Side-chain changes in a minibinder against a nematode PAS domain protein

A binder must make up for the water it displaces, fitting nonpolar surfaces closely while leaving polar groups with partners. The target here, a PAS domain-containing protein from Rhabditida, poses this problem at a site where helices and strands bring aliphatic, aromatic and charged side chains together.

Target sequence: MPVVKRGLVAPQNTFLENVIRRCNNSDTSFILANAQIVEYPIVYCNDGFAKMVGYSRAEIMQKPCSLSFMHADYSGPEAVRKIQNALDMCQHEQTEIGLRKKNRSLLWLLVHIAPIKNDRNQVVLYLCQFRDITPLKQPLDDENNKDKDALISFVL

Starting binder sequence: SRAASELRVQLRVARNLIALFTQKAKESGGEESEMNKQHAAFFRRKYQELLALQARLKAAGGDEDKAEEILKEAEEVELLMVVYYYQMAQ

Here is the predicted structure of the unmutated complex.
Amino acid sequence: MPVVKRGLVAPQNTFLENVIRRCNNSDTSFILANAQIVEYPIVYCNDGFAKMVGYSRAEIMQKPCSLSFMHADYSGPEAVRKIQNALDMCQHEQTEIGLRKKNRSLLWLLVHIAPIKNDRNQVVLYLCQFRDITPLKQPLDDENNKDKDALISFVL
Amino acid sequence: SRAASELRVQLRVARNLIALFTQKAKESGGEESEMNKQHAAFFRRKYQELLALQARLKAAGGDEDKAEEILKEAEEVELLMVVYYYQMAQ
Repeated sequence: MPVVKRGLVAPQNTFLENVIRRCNNSDTSFILANAQIVEYPIVYCNDGFAKMVGYSRAEIMQKPCSLSFMHADYSGPEAVRKIQNALDMCQHEQTEIGLRKKNRSLLWLLVHIAPIKNDRNQVVLYLCQFRDITPLKQPLDDENNKDKDALISFVL
Repeated sequence: SRAASELRVQLRVARNLIALFTQKAKESGGEESEMNKQHAAFFRRKYQELLALQARLKAAGGDEDKAEEILKEAEEVELLMVVYYYQMAQ
């Protein structure tokens, strides 16, 4: 039951409805972050994200949306820079990054960062969506890791 | 329970946002004051929705499946409050 849509005052507020719809897609692990505070602290995460990373929602809140608290030596400085640059420059970005879960196991994510604007065209939030691609990165199955074009098309 | 704890937190958040925008409406005039009244009214409606969820949780009498359903509905109210605050009220 999409009670959220019935609660909106502006009946055709497409920005709000679009953000809610994107957030409520099945199979989506996502966070929202305050785009106007340094380090872009997380202000919402869904249950799917919390389960995926192995942290409670309470442990995730207010952490940087760059997920720097999950960086590992295998995270790759290029992916880290691409994410940070997109956040600092208010840009869309899509990249892969290797992270460490709370239990310290390997987690590979396909990350999509989207700036969200208010009705005054100011960026107020980042919507960050994640797909777990760890199975595609397993060393014993390197052949599946060569199909990056097909994987990218799944995100789009 | 997790549902009870989450509802208490969200009720406090909603109450604080009602107070914030009620005060902003008093401190502003004209169109800005009316916008702040609209924001306060939005959070007042969410507060009432959270109270209804809390009542349903009490009536569920410890039923874990009902509590989990109520928790999911509370998280959806939280999401809407967060997005509304940043997109509409900020």

All structures and binding effects described here are computed, and however reasonable they seem, none has been measured. The 90-residue binder meets the target mainly through its third helix. Each design makes changes to the best design so far and is compared with it.

1. Q90T changes the binder's last residue, a loop glutamine whose backbone hydrogen-bonds to target R120. Predicted affinity decreases, and the starting design is kept. T90 only grazes R120, and binder Q87 loses contact with target I116. Since the lost bond involved the backbone, threonine probably alters how the chain end lies.

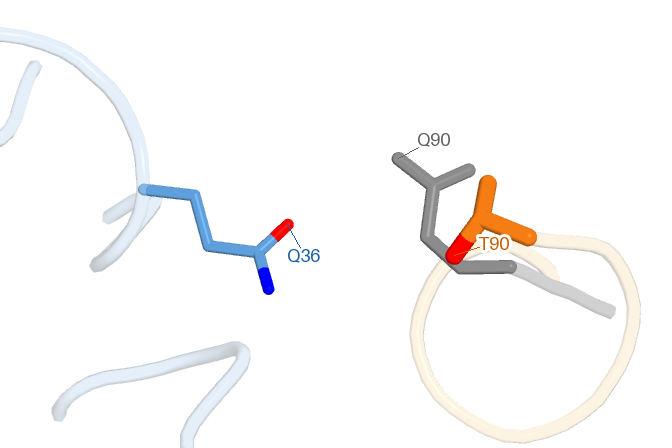
Q90T is shown near target Q36, with the old side chain in gray, the new one in orange and the target in blue. In every panel, a dashed line is a polar contact in that particular model; the description keeps to bonds found in a majority of the models.

2. R45V in helix 2 and M88Y in helix 3 replace residues that have no lasting contact with the target. Predicted affinity is essentially unchanged, so neither is retained. V45 makes no contact, while Y88 hydrogen-bonds to target N13 and rests against L16. Binder L80, V83 and Q87 lose some packing, which may offset the gain.

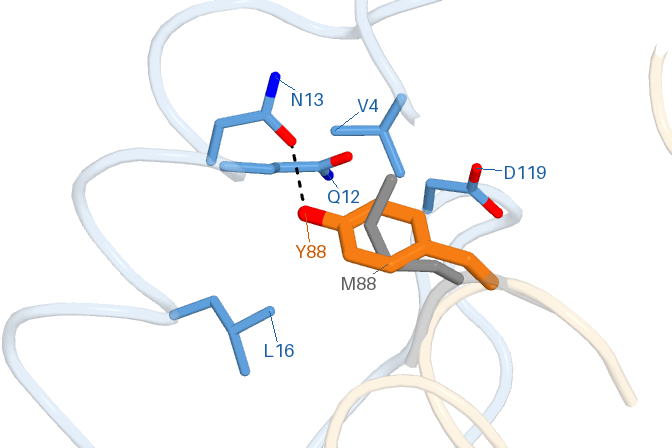
M88Y is shown with target Q12, N13 and L16.

3. E32K changes a helix 2 residue outside the interface. It comes with L80K, at a leucine touching target L16 and I20, and Q87F, at a glutamine that touches target F15 and I116 and hydrogen-bonds to the K117 backbone. Predicted affinity holds level, and the changes are dropped. F87 spreads across target F15, V19, I116, K117, N118 and V124, but K80 keeps only I20. A gain at one position may cancel a loss at the other.

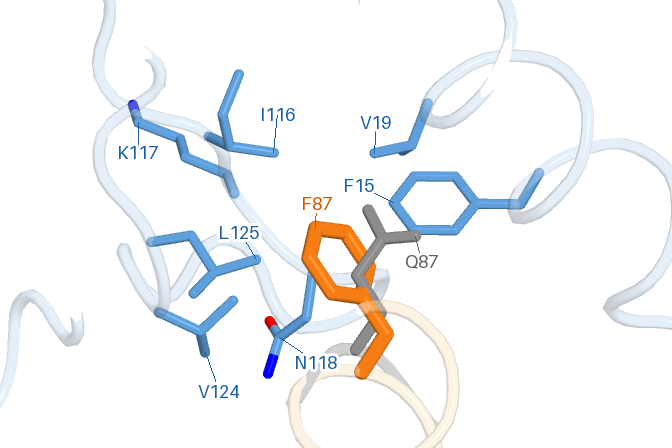
Q87F is shown with target F15, V19, I116, K117, N118 and V124.

4. R45E and M88F again replace the arginine and methionine that lack steady target partners. Predicted affinity increases, making this the best design so far. E45 stays out of the interface, whereas F88 lies against target Q12, F15 and L16, and binder Q90 gains a hydrogen bond to target Q36. Covering this helical surface with a ring is a plausible benefit, although the two changes are not tested separately.

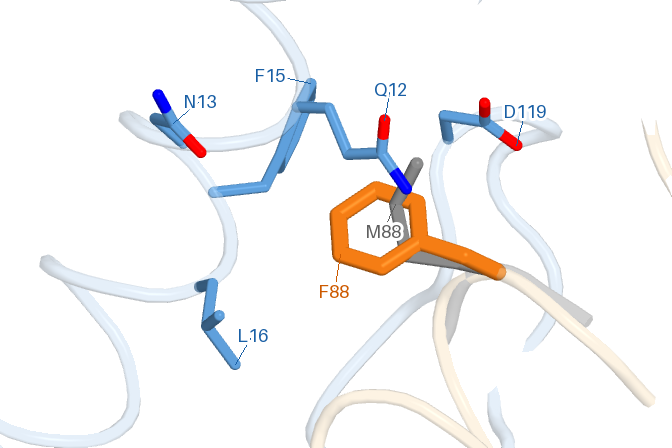
M88F is shown with target Q12, F15 and L16.

5. V83Y puts a large ring in place of a helix 3 valine that sits against target L16, V19 and I20. Predicted affinity decreases, so valine stays. Y83 touches target F15 and L16, the binder shifts, and its F88 loses target Q12 and F15. The space apparently cannot take tyrosine without displacing the helix.

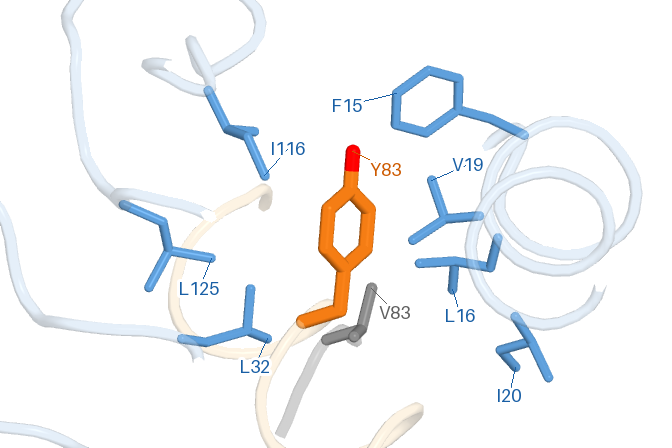
V83Y is shown with target F15, L16, V19 and I20.

6. V82L lengthens a helix 3 valine resting on target Y44, and Y84F removes the hydroxyl from a tyrosine that brushes target Q12 and L16. The result is a large decrease in predicted affinity, and both are discarded. L82 only skims target V43 and Y44, while F84 reaches target V4. Binder L80 loses target L16 and I20, and binder V83 loses V19, suggesting that the central packing has loosened.

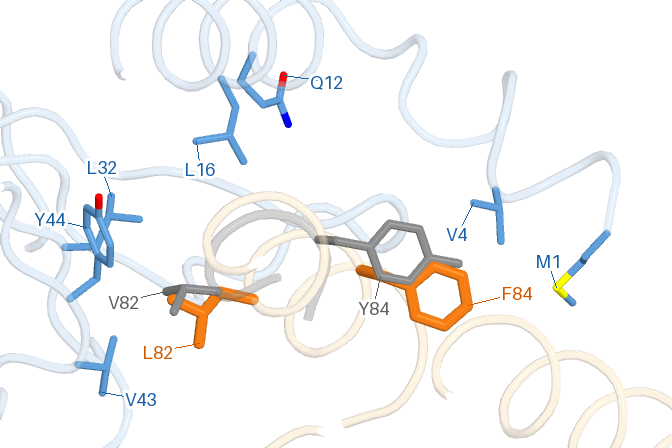
V82L and Y84F are shown with target V4, Q12, L16, V43 and Y44.

7. Y86I replaces a helix 3 ring that covers target N34, V43, V124 and L125. Predicted affinity decreases sharply, and tyrosine is kept. Of those partners, I86 reaches only N34 and L125. The binder shifts, gaining some contacts but losing others, including the bond from its Q87 to target K117. A broad ring seems to span these strand residues better than a compact branched chain.

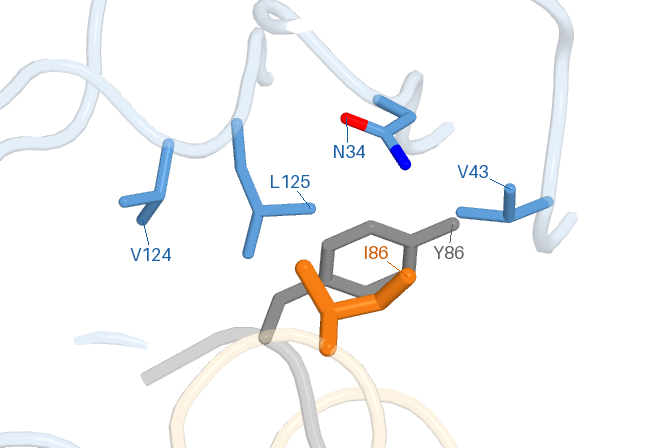
Y86I is shown with target N34, V43, V124 and L125.

8. E68L, L79I and F88I all lie in helix 3. E68 has no steady partner, L79 touches target I20, C23, F30 and Y44, and F88 touches target Q12, F15 and L16. Together they decrease predicted affinity and are set aside. The binder moves, I79 loses C23, and I88 meets target V9 in place of the ring's partners. Poorer fit at either isoleucine could be responsible.

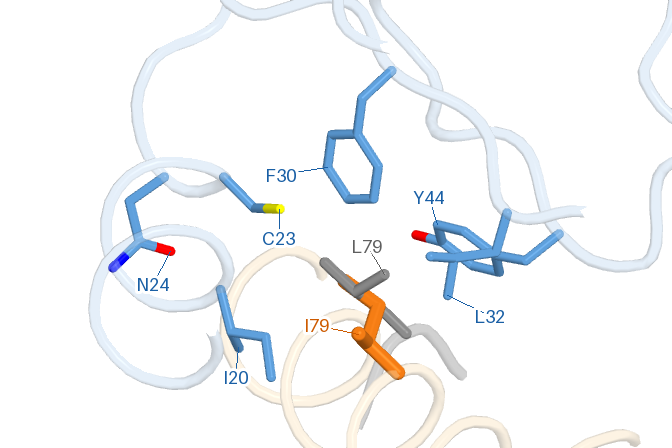
L79I is shown with target I20, C23, F30 and Y44.

9. Q87L replaces the helix 3 glutamine that touches target F15 and hydrogen-bonds to the K117 backbone. Predicted affinity increases greatly, and this becomes the best design so far. L87 nestles against target F15, L16 and V19. Burying leucine among these nonpolar groups is probably worth more than the lost hydrogen bond, whose partners can also bond to water.

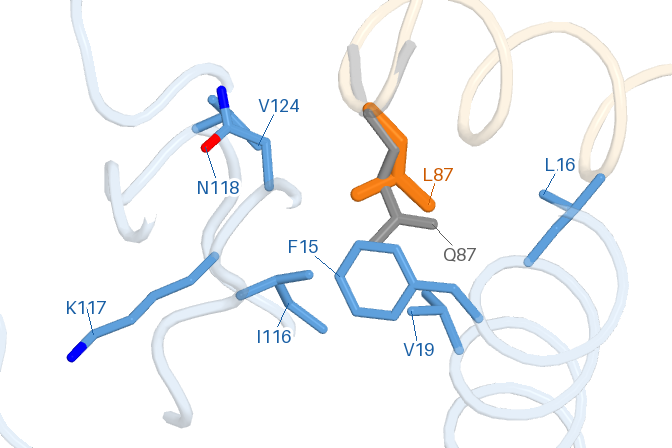
Q87L is shown with target F15, L16, V19 and K117.

10. E75V removes a helix 3 glutamate that makes a backbone hydrogen bond to target Y44 and lies near the similarly charged D47. V82L accompanies it, at the valine resting on target Y44. Predicted affinity decreases, and neither is carried forward. L82 contacts target V43 and Y44, but V75 scarcely reaches Y44. Any relief of charge repulsion appears outweighed by the lost bond, the bulkier leucine, or both.

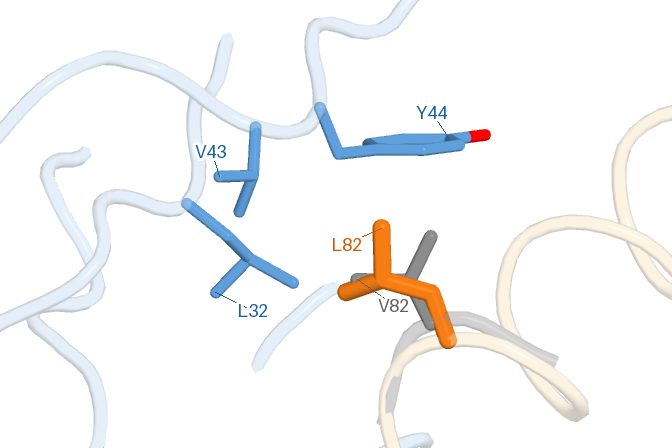
V82L is shown with target L32, V43 and Y44.

11. F88Y adds a hydroxyl to the ring lying on target Q12, F15 and L16. There is little difference in predicted affinity, so phenylalanine remains. Y88 touches Q12 and L16 and hydrogen-bonds to their backbones, but it loses F15, and binder R2 loses a salt bridge to target D47. The new bonds may merely repay these losses and the cost of removing water from the hydroxyl.

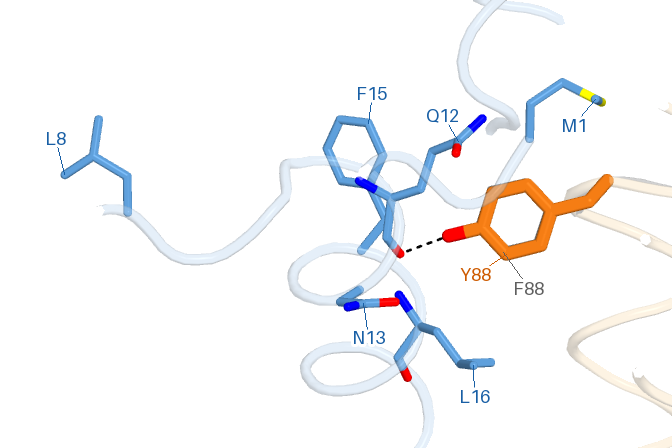
F88Y is shown with target Q12, F15 and L16.

12. V82L, L87I and Q90L change the valine on target Y44, the leucine on target F15, L16 and V19, and the terminal glutamine, now only brushing target Q36 and V124. Predicted affinity decreases steeply, and all are rejected. The binder shifts: L82 touches target V43 and Y44, the L90 backbone bonds to target R120, and I87 trades the nonpolar patch for target N118. Isoleucine branches closer to the backbone and may fit that patch poorly, though the other changes could contribute.

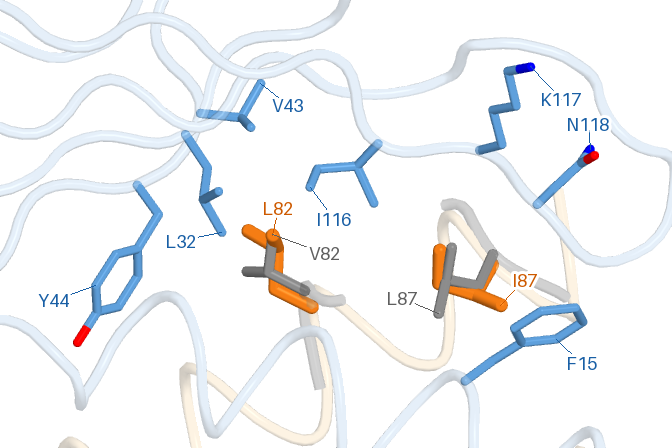
L87I and V82L are shown with target F15, V43, Y44 and N118.

13. E76Q, L80Y and Y86F run along helix 3. E76 has no steady partner, L80 touches target L16 and I20, and Y86 covers target N34, V43, V124 and L125. An increase in predicted affinity makes this the best design so far. Q76 hydrogen-bonds to target N24, Y80 keeps leucine's partners while adding packing and a hydrogen bond with target E17, and F86 preserves tyrosine's contacts. Binder F42 also reaches target L16. Adding polar bonds without sacrificing packing may explain the gain, but no single change can be credited.

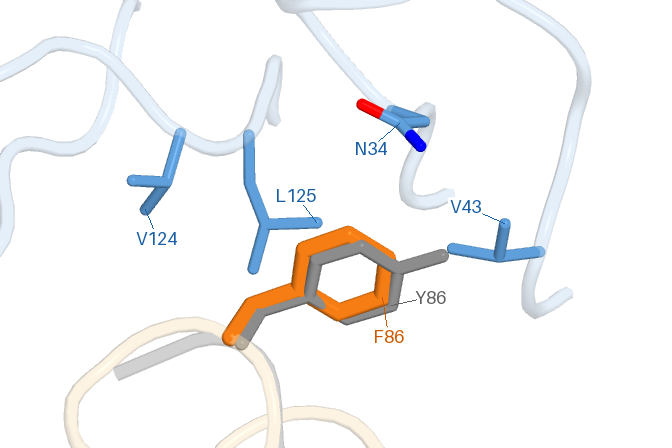
Y86F is shown with target N34, V43, V124 and L125.

14. Q90I replaces the terminal glutamine, which here hydrogen-bonds to target Q36. Predicted affinity stays about the same, and glutamine is retained. I90 leans on target V124, apparently an even exchange of a polar contact for a nonpolar one.

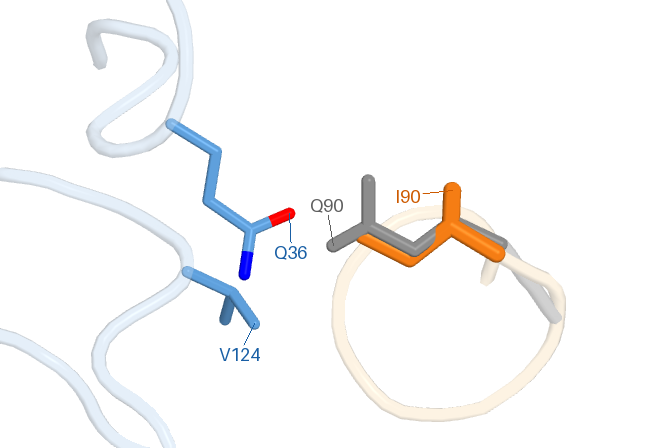
Q90I is shown with target Q36 and V124.

15. F42V shrinks a helix 2 residue touching target L16, Y80F removes the hydroxyl from the residue bonded to target E17, and L87F enlarges the leucine on target F15, L16 and V19. Predicted affinity decreases, and none is kept. V42 leaves the interface and F80 loses E17. F87 adds target I116, N118 and V124 but gives up L16, while binder F88 loses target F15. The wider reach seems not to compensate for weaker coverage of the target helix.

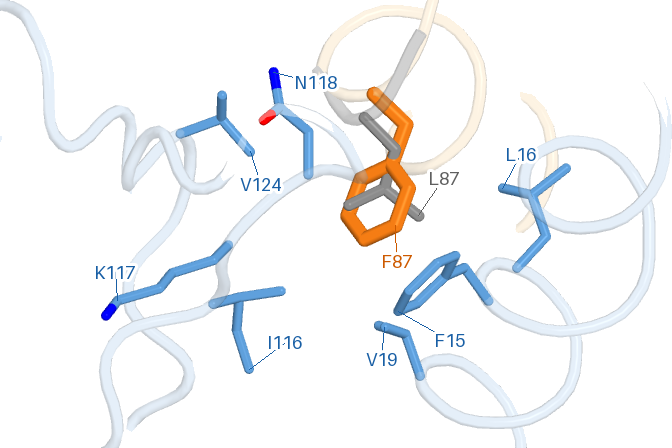
L87F is shown with target F15, L16, V19, I116, N118 and V124.

Design 13 is the best overall, with predicted affinity far above that of the start. It carries R45E, E76Q, L80Y, Y86F, Q87L and M88F.

Final binder sequence: SRAASELRVQLRVARNLIALFTQKAKESGGEESEMNKQHAAFFREKYQELLALQARLKAAGGDEDKAEEILKEAEQVELYMVVYYFLFAQ

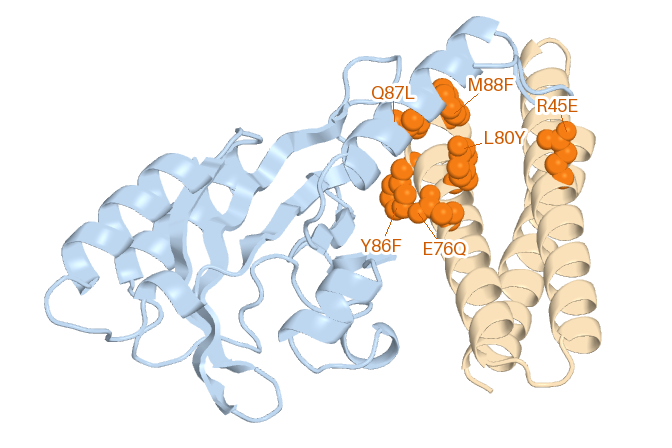
The final complex is shown with the target in pale blue, the binder in pale orange and the side chains that differ from the start as orange spheres.

The predictions favor a binder helix with a closely fitted nonpolar face against target F15, L16, V19, I20 and the neighboring strands. Single changes give the clearest support to leucine at binder position 87, a small side chain such as valine at 83, and an aromatic ring at 86. At 88, phenylalanine and tyrosine serve about equally. Combined changes suggest keeping binder F42, L79 and V82, with polar partners around them: Q76 for target N24, Y80 for target E17, and E75 with its backbone bond to target Y44. Binder E6 and E78 form modelled salt bridges with target R57, though neither is varied.

The predictions disfavor tyrosine at binder position 83, isoleucine at 86 and threonine at 90. Less certainly, they also disfavor leucine at 82 and isoleucine at 79, 87 or 88. Added bulk or hydrophobicity is expected to help mainly where it fits without dislodging the packing already in place.